Engineer: The target is protein DJ-1 homolog C (DJ1C) from Arabidopsis thaliana: KKVLVPIGYGTEEIEAVVLVDVLRRAGADVTVASVEQKLEVEGSSGTRLLADVLISKCADQVYDLVALPGGMPGAVRLRDCEILEKIMKRQAEDKRLYGAISMAPAITLLPWGLLTRKRTTGHPAFFGKLPTFWAVKTNIQISGELTTSRGPGTSFQFALSLAEQLF

The starting antibody Fv is: VH: EVQLVQSGAEVKKPGASVKVSCKASGYTFTDYYIHWVRQAPGQGLEWIGGINPDSGYTTYRRKFQGRVTMTADTSTSTVYMELSSLRSEDTAVYYCARDYYEGFDYWGQGTLVTVSS VL: DVQVTQSPSSLSASVGDRVTITCRSSQSLVYSEGNTYLSWYLHKPGKAPQLLIYEVSNRFSGVPDRFSGSGSGTDFTLTISSLQPEDFATYYCMQSTYFPYTFGQGTKVEIK

Folding the sequences together gives this model.
């Protein structure tokens, strides 16, 4: 099972690392991709993360799962990556799994139009920005091919849910 | 104390429109969704649709799509429901209700809309 | 659309009786990994509906403990353990797991 975890400047370290660690331990082939110009990115709390590849190497790959960590400005950096937007829109169109935690649902997925008619949870500070009656307060929310979660404190639950759905 | 206070009864002719207001107080207006539910004489409760007052996003039951518009005014903590092209079967008591996953916990007092020729 | 059907449509009962009302949905109301958004309302003529039970079995604040809810999947029950004079009303279940939200047709509880 192939998984993409994109990261950028200001990505939330707990959310990113837990995703990668849990999914790799479950047996997934996880690629960590930088949306920046270099492999090393600084997370939202100052931790230096080293990606496996630049996102440009992922443009034509097919993933069984694409999972987005949150963080500020990390979620904005992901939102503004045109290659990642194309990957995610293709993921959703083909009804393949994708996920977003914390700020990513409201900041990254919403502008891409990927929350339309999807029951969604997210970071408490951005909860009011989620689409109307599809916003929920559960720790994990699965809505078809989309899985969302609330923040660093739910990162393990999020990653485990995605692993279960993959296998 | 949570309160939802609705505008008064309306009498309309077929083909007209009605706009019912629902003023919220006692809580943070943008933290909760507002739904509209009606009850025609001798009938049960019917969900019409709802609005997220923070974002302005709406969802409507299909039979009302194209005839109903819900809006929110955060400066006055008021939600509006406008129903156009009225028919006699739209005669009902219209309720607004607050929702935050616990069901519809607080309701307005209801607004009777009568559509008669 | 999810259809929700109540049984019975009406019943006659005396103060002190145990009353049971059922609600059946046309498909499972379990959303994803657990949440079931089924609620029960009490409605008296001339008044707004009142929330009794949310998420199958949780009693709303201020609701007497003689009211209880149970069930799972497609079958749900509201129970009033000892009917009181103020409980003569029409009761509705509502599913809010899927849009459009739908109510049962109502169960009128009348004095015998």
């Amino acid at each position: 099972k192939k998984v993409l975890v994109p990261i950028g400047y200001g990505t939330e370290e707990i959310e990113a690392v837990v995703l990668v660690d849990v999914l790799r331990r479950a047996g997934a082939d996880v690629t960590v991709a930088s949306v920046e110009q270099k492999l090393e990115v600084e997370g939202s709390s100052g931790t230096r993360l080293l990606a496996d590849v630049l996102i440009s190497k992922c443009a034509d790959q097919v993933y069984d799962l694409v999972a987005l960590p949150g963080g500020m400005p990390g979620a904005v950096r992901l939102r503004d990556c045109e290659i990642l937007e194309k990957i995610m829109k293709r993921q959703a169109e083909d009804k393949r799994l994708y996920g977003a935690i914390s700020m990513a649902p409201a900041i990254t997925l919403l502008p891409w139009g990927l929350l339309t008619r999807k029951r969604t949870t997210g970071h408490p500070a951005f909860f009011g920005k989620l689409p109307t009656f599809w916003a929920v307060k559960t720790n994990i929310q699965i809505s078809g091919e989309l899985t969302t979660s609330r923040g660093p404190g739910t990162s393990f639950q999020f990653a485990l849910s995605l692993a279960e759905q993959l296998f | 104390e949570v309160q939802l206070v609705q505008s008064g009864a309306e009498v309309k002719k077929p083909g007209a429109s009605v706009k019912v207001s629902c003023k919220a107080s006692g809580y943070t207006f943008t933290d909760y969704y507002i739904h509209w539910v009606r009850q025609a004489p001798g009938q049960g409760l019917e969900w019409i649709g709802g609005i997220n007052p923070d974002s302005g996003y709406t969802t409507y039951r299909r039979k009302f799509q194209g005839r109903v518009t819900m809006t929110a005014d955060t400066s006055t903590s008021t939600v509006y429901m406008e129903l156009s092209s009225l028919r006699s079967e739209d005669t009902a008591v219209y309720y607004c209700a607050r929702d935050y996953y616990e069901g519809f916990d607080y309701w307005g007092q209801g607004t009777l809309v009568t559509v008669s020729s | 659309d999810v259809q929700v059907t109540q049984s019975p449509s009406s019943l006659s009962a005396s103060v002190g009786d145990r009353v049971t009302i059922t609600c059946r949905s046309s498909q499972s109301l379990v959303y994803s990994e657990g949440n079931t958004y089924l609620s029960w309302y009490l409605h008296k003529p001339g008044k707004a509906p009142q929330l009794l039970i949310y998420e199958v079995s949780n009693r709303f604040s201020g609701v007497p403990d003689r009211f209880s809810g149970s069930g799972s999947g497609t079958d749900f029950t509201l129970t009033i353990s000892s009917l009181q004079p103020e409980d003569f009303a029409t009761y509705y279940c509502m599913q809010s797991t899927y849009f459009p939200y739908t109510f049962g047709q109502g169960t009128k509880v009348e004095i015998k």

Analyst: Every structure here is a prediction, and every binding outcome is inferred from those structures rather than measured.

Engineer: Numbering sequentially along each chain, with H: and L: for the antibody's heavy and light chains, take H:threonine 59 to valine, L:serine 96 to tyrosine, L:threonine 97 to isoleucine and L:tyrosine 98 to glutamine. Is this mutant predicted to be the better binder?

Analyst: No, it is predicted to be equally poor. Neither it nor the starting design can be placed reliably on the target, so the start stays.

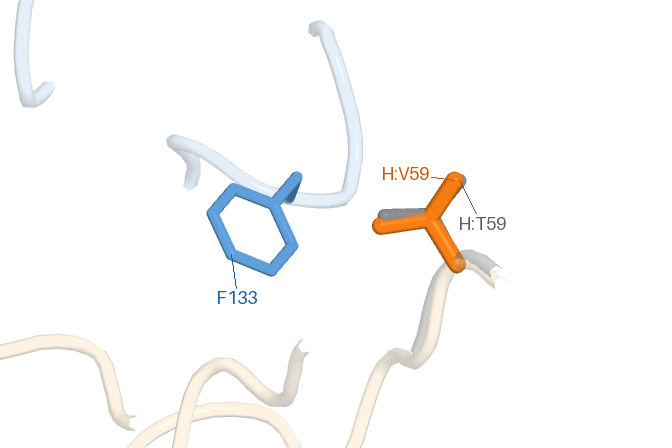
H:threonine 59 to valine near target Phe133, with the old binder laid onto the new pose, the old side chain gray, the new orange and target residues blue. Each close-up shows one of several predicted models, with close polar atoms joined by dashes; the discussion ignores those that don't recur across predictions.

Engineer: For tighter binding, is it worth synthesizing L:glutamate 33 to glutamine, L:asparagine 35 to aspartate and L:tyrosine 98 to glutamine together?

Analyst: Probably not; predicted binding is just as poor. Moving a negative charge along CDR-L1 and removing a CDR-L3 ring yields no dependable pose.

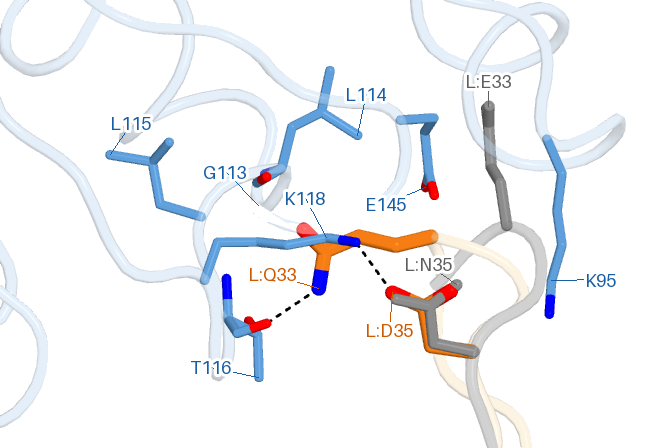
L:glutamate 33 to glutamine and L:asparagine 35 to aspartate, overlaid on the new pose near target Lys95, Thr116 and Lys118.

Engineer: Does L:glutamate 33 to glutamine alone reduce affinity?

Analyst: No, predicted affinity seems steady, and still poor. Removing the charge leaves the placement uncertain, with no trustworthy contacts to compare.

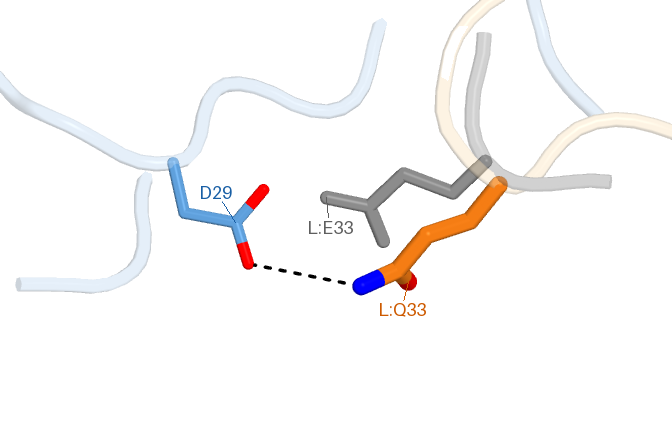
L:glutamate 33 to glutamine, overlaid on the new pose near target Asp29.

Engineer: Up, down or flat: binding after H:threonine 59 to isoleucine, L:glutamate 33 to threonine and L:serine 96 to tyrosine?

Analyst: Flat, by prediction. The antibody again finds no convincing position, and the start remains the best design so far.

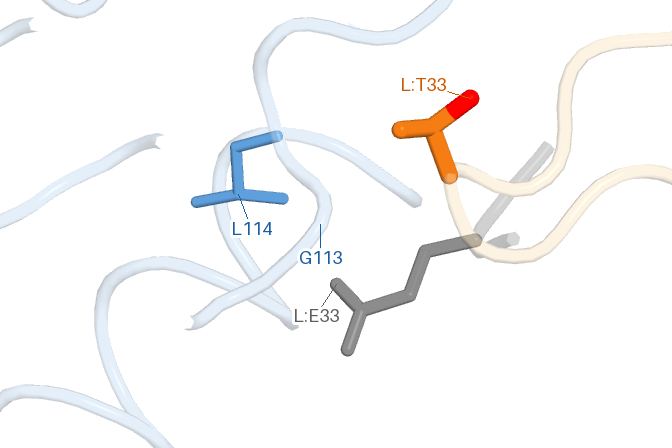
L:glutamate 33 to threonine, overlaid on the new pose near target Gly113 and Leu114.

Engineer: Gain, loss or no change from H:serine 55 to threonine, L:tyrosine 31 to aspartate and L:serine 96 to tyrosine?

Analyst: A large predicted gain, making this the best design so far. A credible pose now appears. H:Thr55 in CDR-H2 rests on target Phe127, and L:Asp31 in CDR-L1 on target Thr116. L:Tyr96 in CDR-L3 lies against target Arg117 and hydrogen-bonds to it through its own backbone.

A small acidic residue may suit this lysine- and arginine-rich surface, but no single change can take the credit. L:Tyr96 also appears in two mutants that bring no improvement.

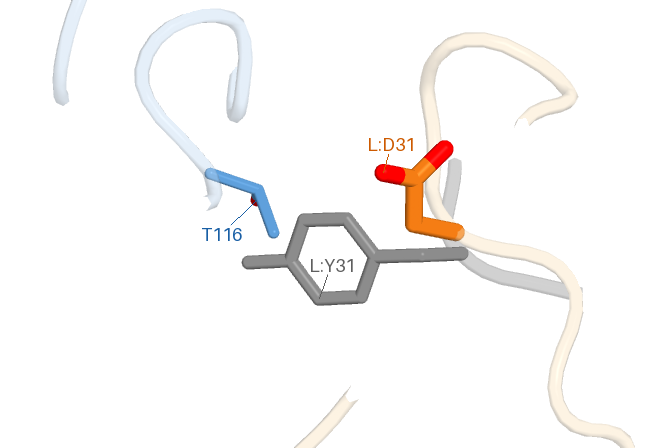
L:tyrosine 31 to aspartate, overlaid on the new pose near target Thr116.

Engineer: Is the mutant with H:tyrosine 57 to asparagine and L:serine 32 to asparagine predicted to bind better?

Analyst: No, it is predicted comparable, and is set aside. H:Tyr57 hydrogen-bonds to target Thr132 and touches both it and Phe133. The smaller asparagine bonds to the Thr132 backbone but loses Phe133. L:Asn32 gives up serine's bond to the target Gly113 backbone and only grazes the surface. New contacts may compensate: H:Thr55 meets target Lys137, and H:Tyr100 bonds to the target Ile142 backbone.

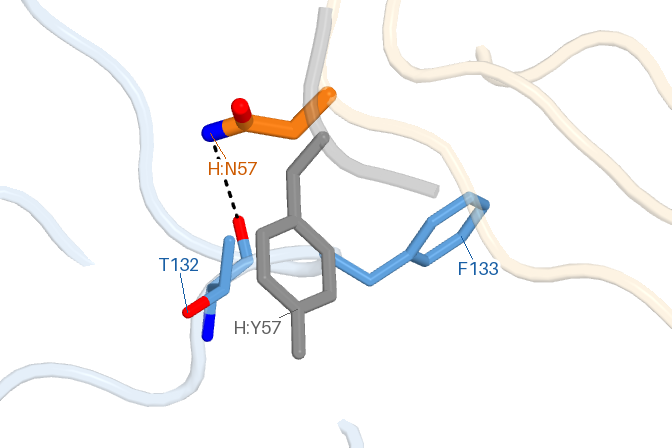
H:tyrosine 57 to asparagine beside target Thr132 and Phe133.

Engineer: Is H:tyrosine 100 to glutamate worth synthesizing for tighter binding?

Analyst: No, it is predicted to bind worse, so tyrosine stays. This CDR-H3 residue leans on target Arg119, hydrogen-bonds to Ser143 and uses its backbone to bond to Arg117. With glutamate, the pose becomes unreliable. An acid might seem well suited to those arginines, and the contacts don't explain why it fares badly.

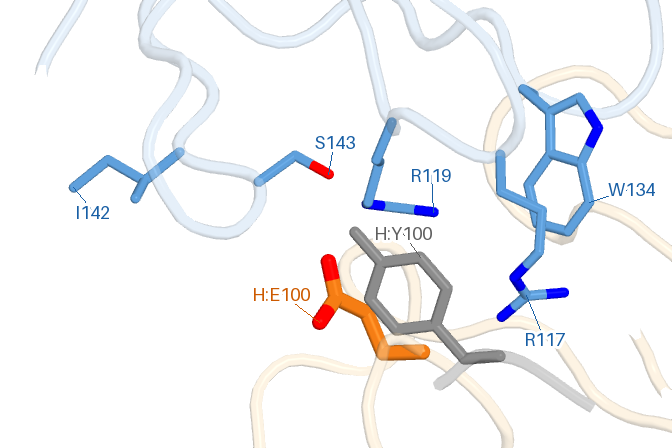
H:tyrosine 100 to glutamate among target Arg117, Arg119, Trp134, Ile142 and Ser143.

Engineer: Does combining H:tyrosine 57 to asparagine, H:threonine 59 to isoleucine and L:serine 32 to asparagine reduce affinity?

Analyst: No, predicted affinity increases, and all three changes carry forward. H:Asn57 again bonds to the target Thr132 backbone and loses Phe133, while L:Asn32 touches target Gly113 without serine's hydrogen bond. The two asparagines alone make little difference, which points to H:Ile59 in this setting. Like threonine, it sits against target Phe133, but its larger, nonpolar side chain probably suits the ring better.

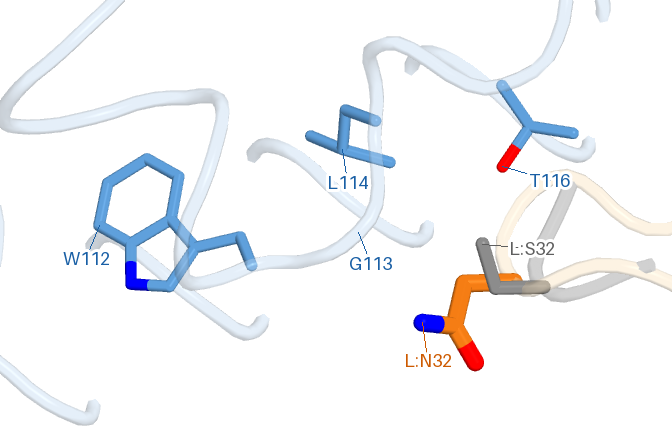
L:serine 32 to asparagine beside target Trp112, Gly113, Leu114 and Thr116.

Engineer: Up, down or flat after H:glycine 50 to phenylalanine, H:aspartate 54 to isoleucine, H:threonine 55 to tryptophan, L:aspartate 31 to tyrosine and L:asparagine 35 to glutamine?

Analyst: Far down in predicted binding, so none is kept. Beforehand, H:Gly50 skims target Phe133, H:Asp54 touches Val136 and bonds to the Lys137 backbone, and H:Thr55 rests on Lys137. L:Asp31 meets target Thr116, and L:Asn35 hydrogen-bonds to Lys95. Afterward, no reliable pose remains. Three added aromatic side chains may crowd the interface, and two negative charges disappear, but these effects can't be separated.

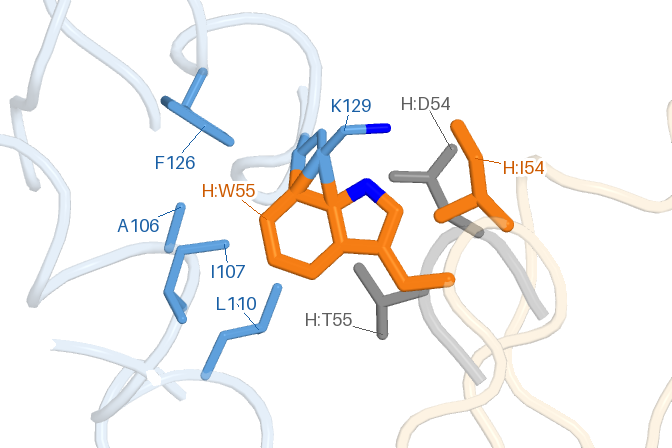
H:threonine 55 to tryptophan and H:aspartate 54 to isoleucine, overlaid on the new pose near target Ile107, Leu110, Phe126 and Lys129.

Engineer: Gain, loss or no change from H:tyrosine 101 to threonine, L:glutamate 33 to glutamine, L:asparagine 35 to aspartate, L:threonine 97 to isoleucine and L:tyrosine 98 to glutamine?

Analyst: A predicted gain, and this becomes the best design so far. L:Asp35 turns the hydrogen bond with target Lys95 into a salt bridge. L:Gln33 keeps glutamate's contacts with target Ala92, Leu114 and Tyr98, trading a salt bridge with Lys118 for a bond to the Thr116 backbone. The other three positions have little or no contact before or after.

Elsewhere, H:Tyr100 gains a bond to the target Ile142 backbone and L:Tyr37 meets Thr116, while H:Tyr33 loses its bond to target Arg119. The new charge pair may help, though no mutant isolates it.

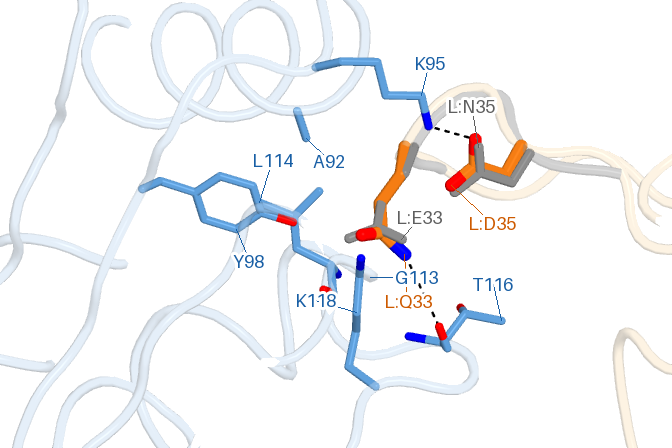
L:glutamate 33 to glutamine and L:asparagine 35 to aspartate near target Lys95, Tyr98, Thr116 and Lys118.

Engineer: Is the H:tyrosine 100 to leucine mutant predicted to be the better binder?

Analyst: No, predicted comparable, so tyrosine stays. Leucine loses the contacts with target Arg119 and Ile142 but keeps its own backbone bond to Arg117, suggesting that the ring is dispensable.

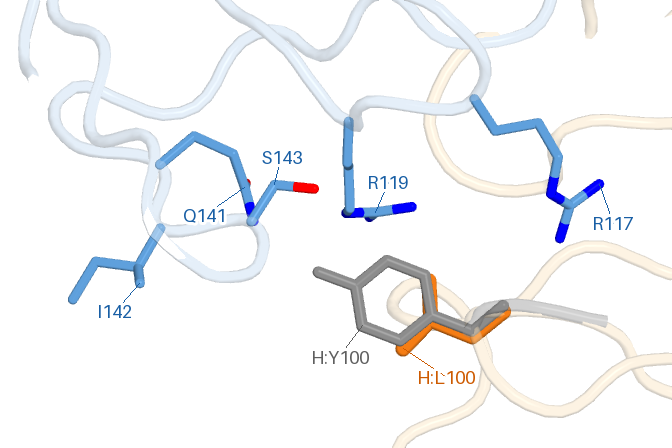
H:tyrosine 100 to leucine near target Arg117, Arg119 and Ile142.

Engineer: Is a mutant with H:threonine 101 to proline, L:glutamine 33 to threonine and L:phenylalanine 99 to tryptophan worth synthesizing?

Analyst: Probably not; predicted binding looks unchanged, and it isn't kept. H:Pro101, like threonine, only brushes target Arg117, and L:Trp99, like phenylalanine, lies against target Phe133 and Trp134. L:Thr33 still touches target Ala92 and Leu114 but loses glutamine's hydrogen bonds.

H:Tyr33 and H:Tyr100 gain bonds to target Arg119, whereas H:Tyr100 loses those to target Arg117 and Ile142, and L:Tyr37 leaves Thr116. These shifts may cancel out.

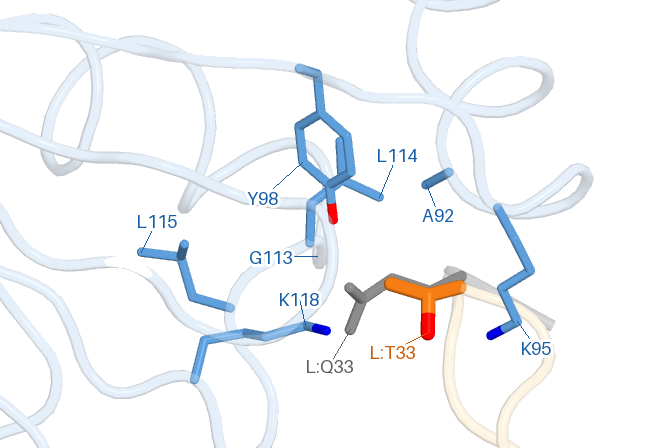
L:glutamine 33 to threonine near target Ala92, Lys95, Tyr98 and Leu114.

Engineer: Does L:glutamine 33 to threonine alone reduce affinity?

Analyst: No, predicted affinity seems to rise slightly, and the change is kept. Threonine gives up the bonds to target Tyr98 and the Thr116 backbone while staying against Ala92 and Leu114, and H:Tyr33 regains its bond to target Arg119. A short, branched side chain may fit this nonpolar spot at less cost in flexibility.

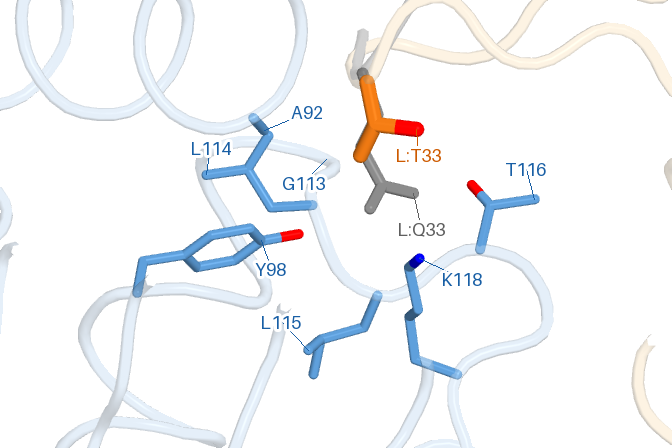
L:glutamine 33 to threonine near target Ala92, Tyr98, Leu114 and Thr116.

Engineer: Up, down or flat after H:tyrosine 100 to lysine?

Analyst: Flat in the prediction, so tyrosine remains. Lysine drops the contacts with target Arg119, Ile142 and Ser143 but, like leucine, keeps the backbone bond to Arg117. The position appears tolerant, with glutamate the exception among those tried.

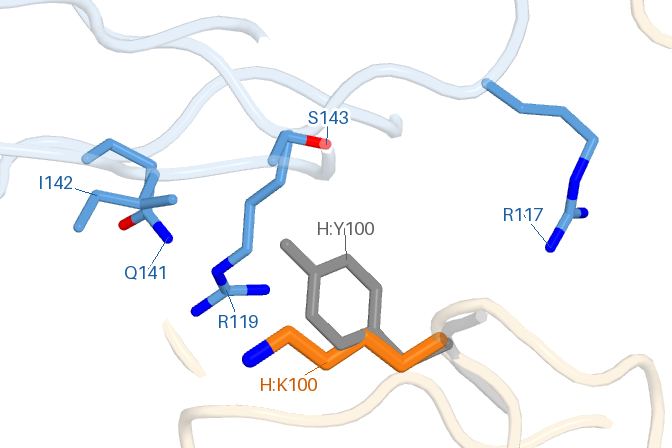
H:tyrosine 100 to lysine near target Arg117, Arg119, Ile142 and Ser143.

Engineer: Which design is best overall?

Analyst: The one made by adding L:glutamine 33 to threonine on its own. It is predicted to bind far better than the start, with moderate confidence in its interface: VH: EVQLVQSGAEVKKPGASVKVSCKASGYTFTDYYIHWVRQAPGQGLEWIGGINPDTGNTIYRRKFQGRVTMTADTSTSTVYMELSSLRSEDTAVYYCARDYTEGFDYWGQGTLVTVSS VL: DVQVTQSPSSLSASVGDRVTITCRSSQSLVDNTGDTYLSWYLHKPGKAPQLLIYEVSNRFSGVPDRFSGSGSGTDFTLTISSLQPEDFATYYCMQYIQFPYTFGQGTKVEIK

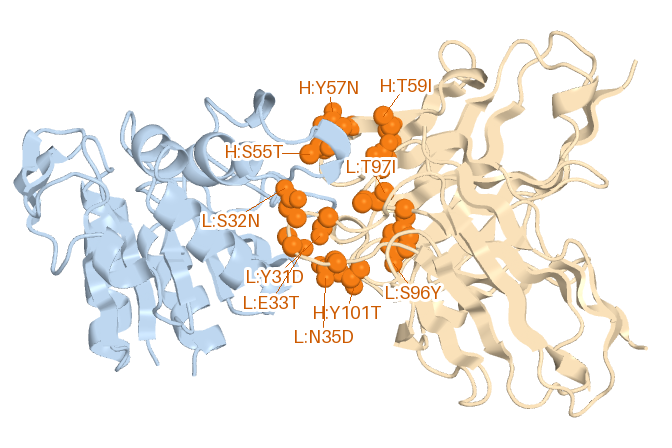
The whole final complex, with the target pale blue, the binder pale orange and side chains that differ from the start as orange spheres.

Engineer: What does this target want from a binder?

Analyst: The predictions favor nonpolar and aromatic side chains around target Phe133, supplied by H:Ile59, H:Tyr33 and L:Phe99, with the latter two also reaching Trp134. Nearby, the small polar H:Asn52 and H:Asp54 bond to the target's backbone.

They also favor acids placed to pair with basic residues: H:Asp99 with target Arg117, which L:Tyr37, L:Tyr96 and L:Tyr101 also contact, and L:Asp35 with target Lys95. Compact residues suit the middle of CDR-L1, with L:Asp31 on target Thr116 and L:Thr33 on Ala92 and Leu114. Many of these roles rest on modelled contacts alone.

H:Tyr100 can give way to leucine or lysine, which keep its backbone bond. The predictions argue against glutamate there, and against loading CDR-H2 and CDR-L1 with several bulky residues while removing their acids.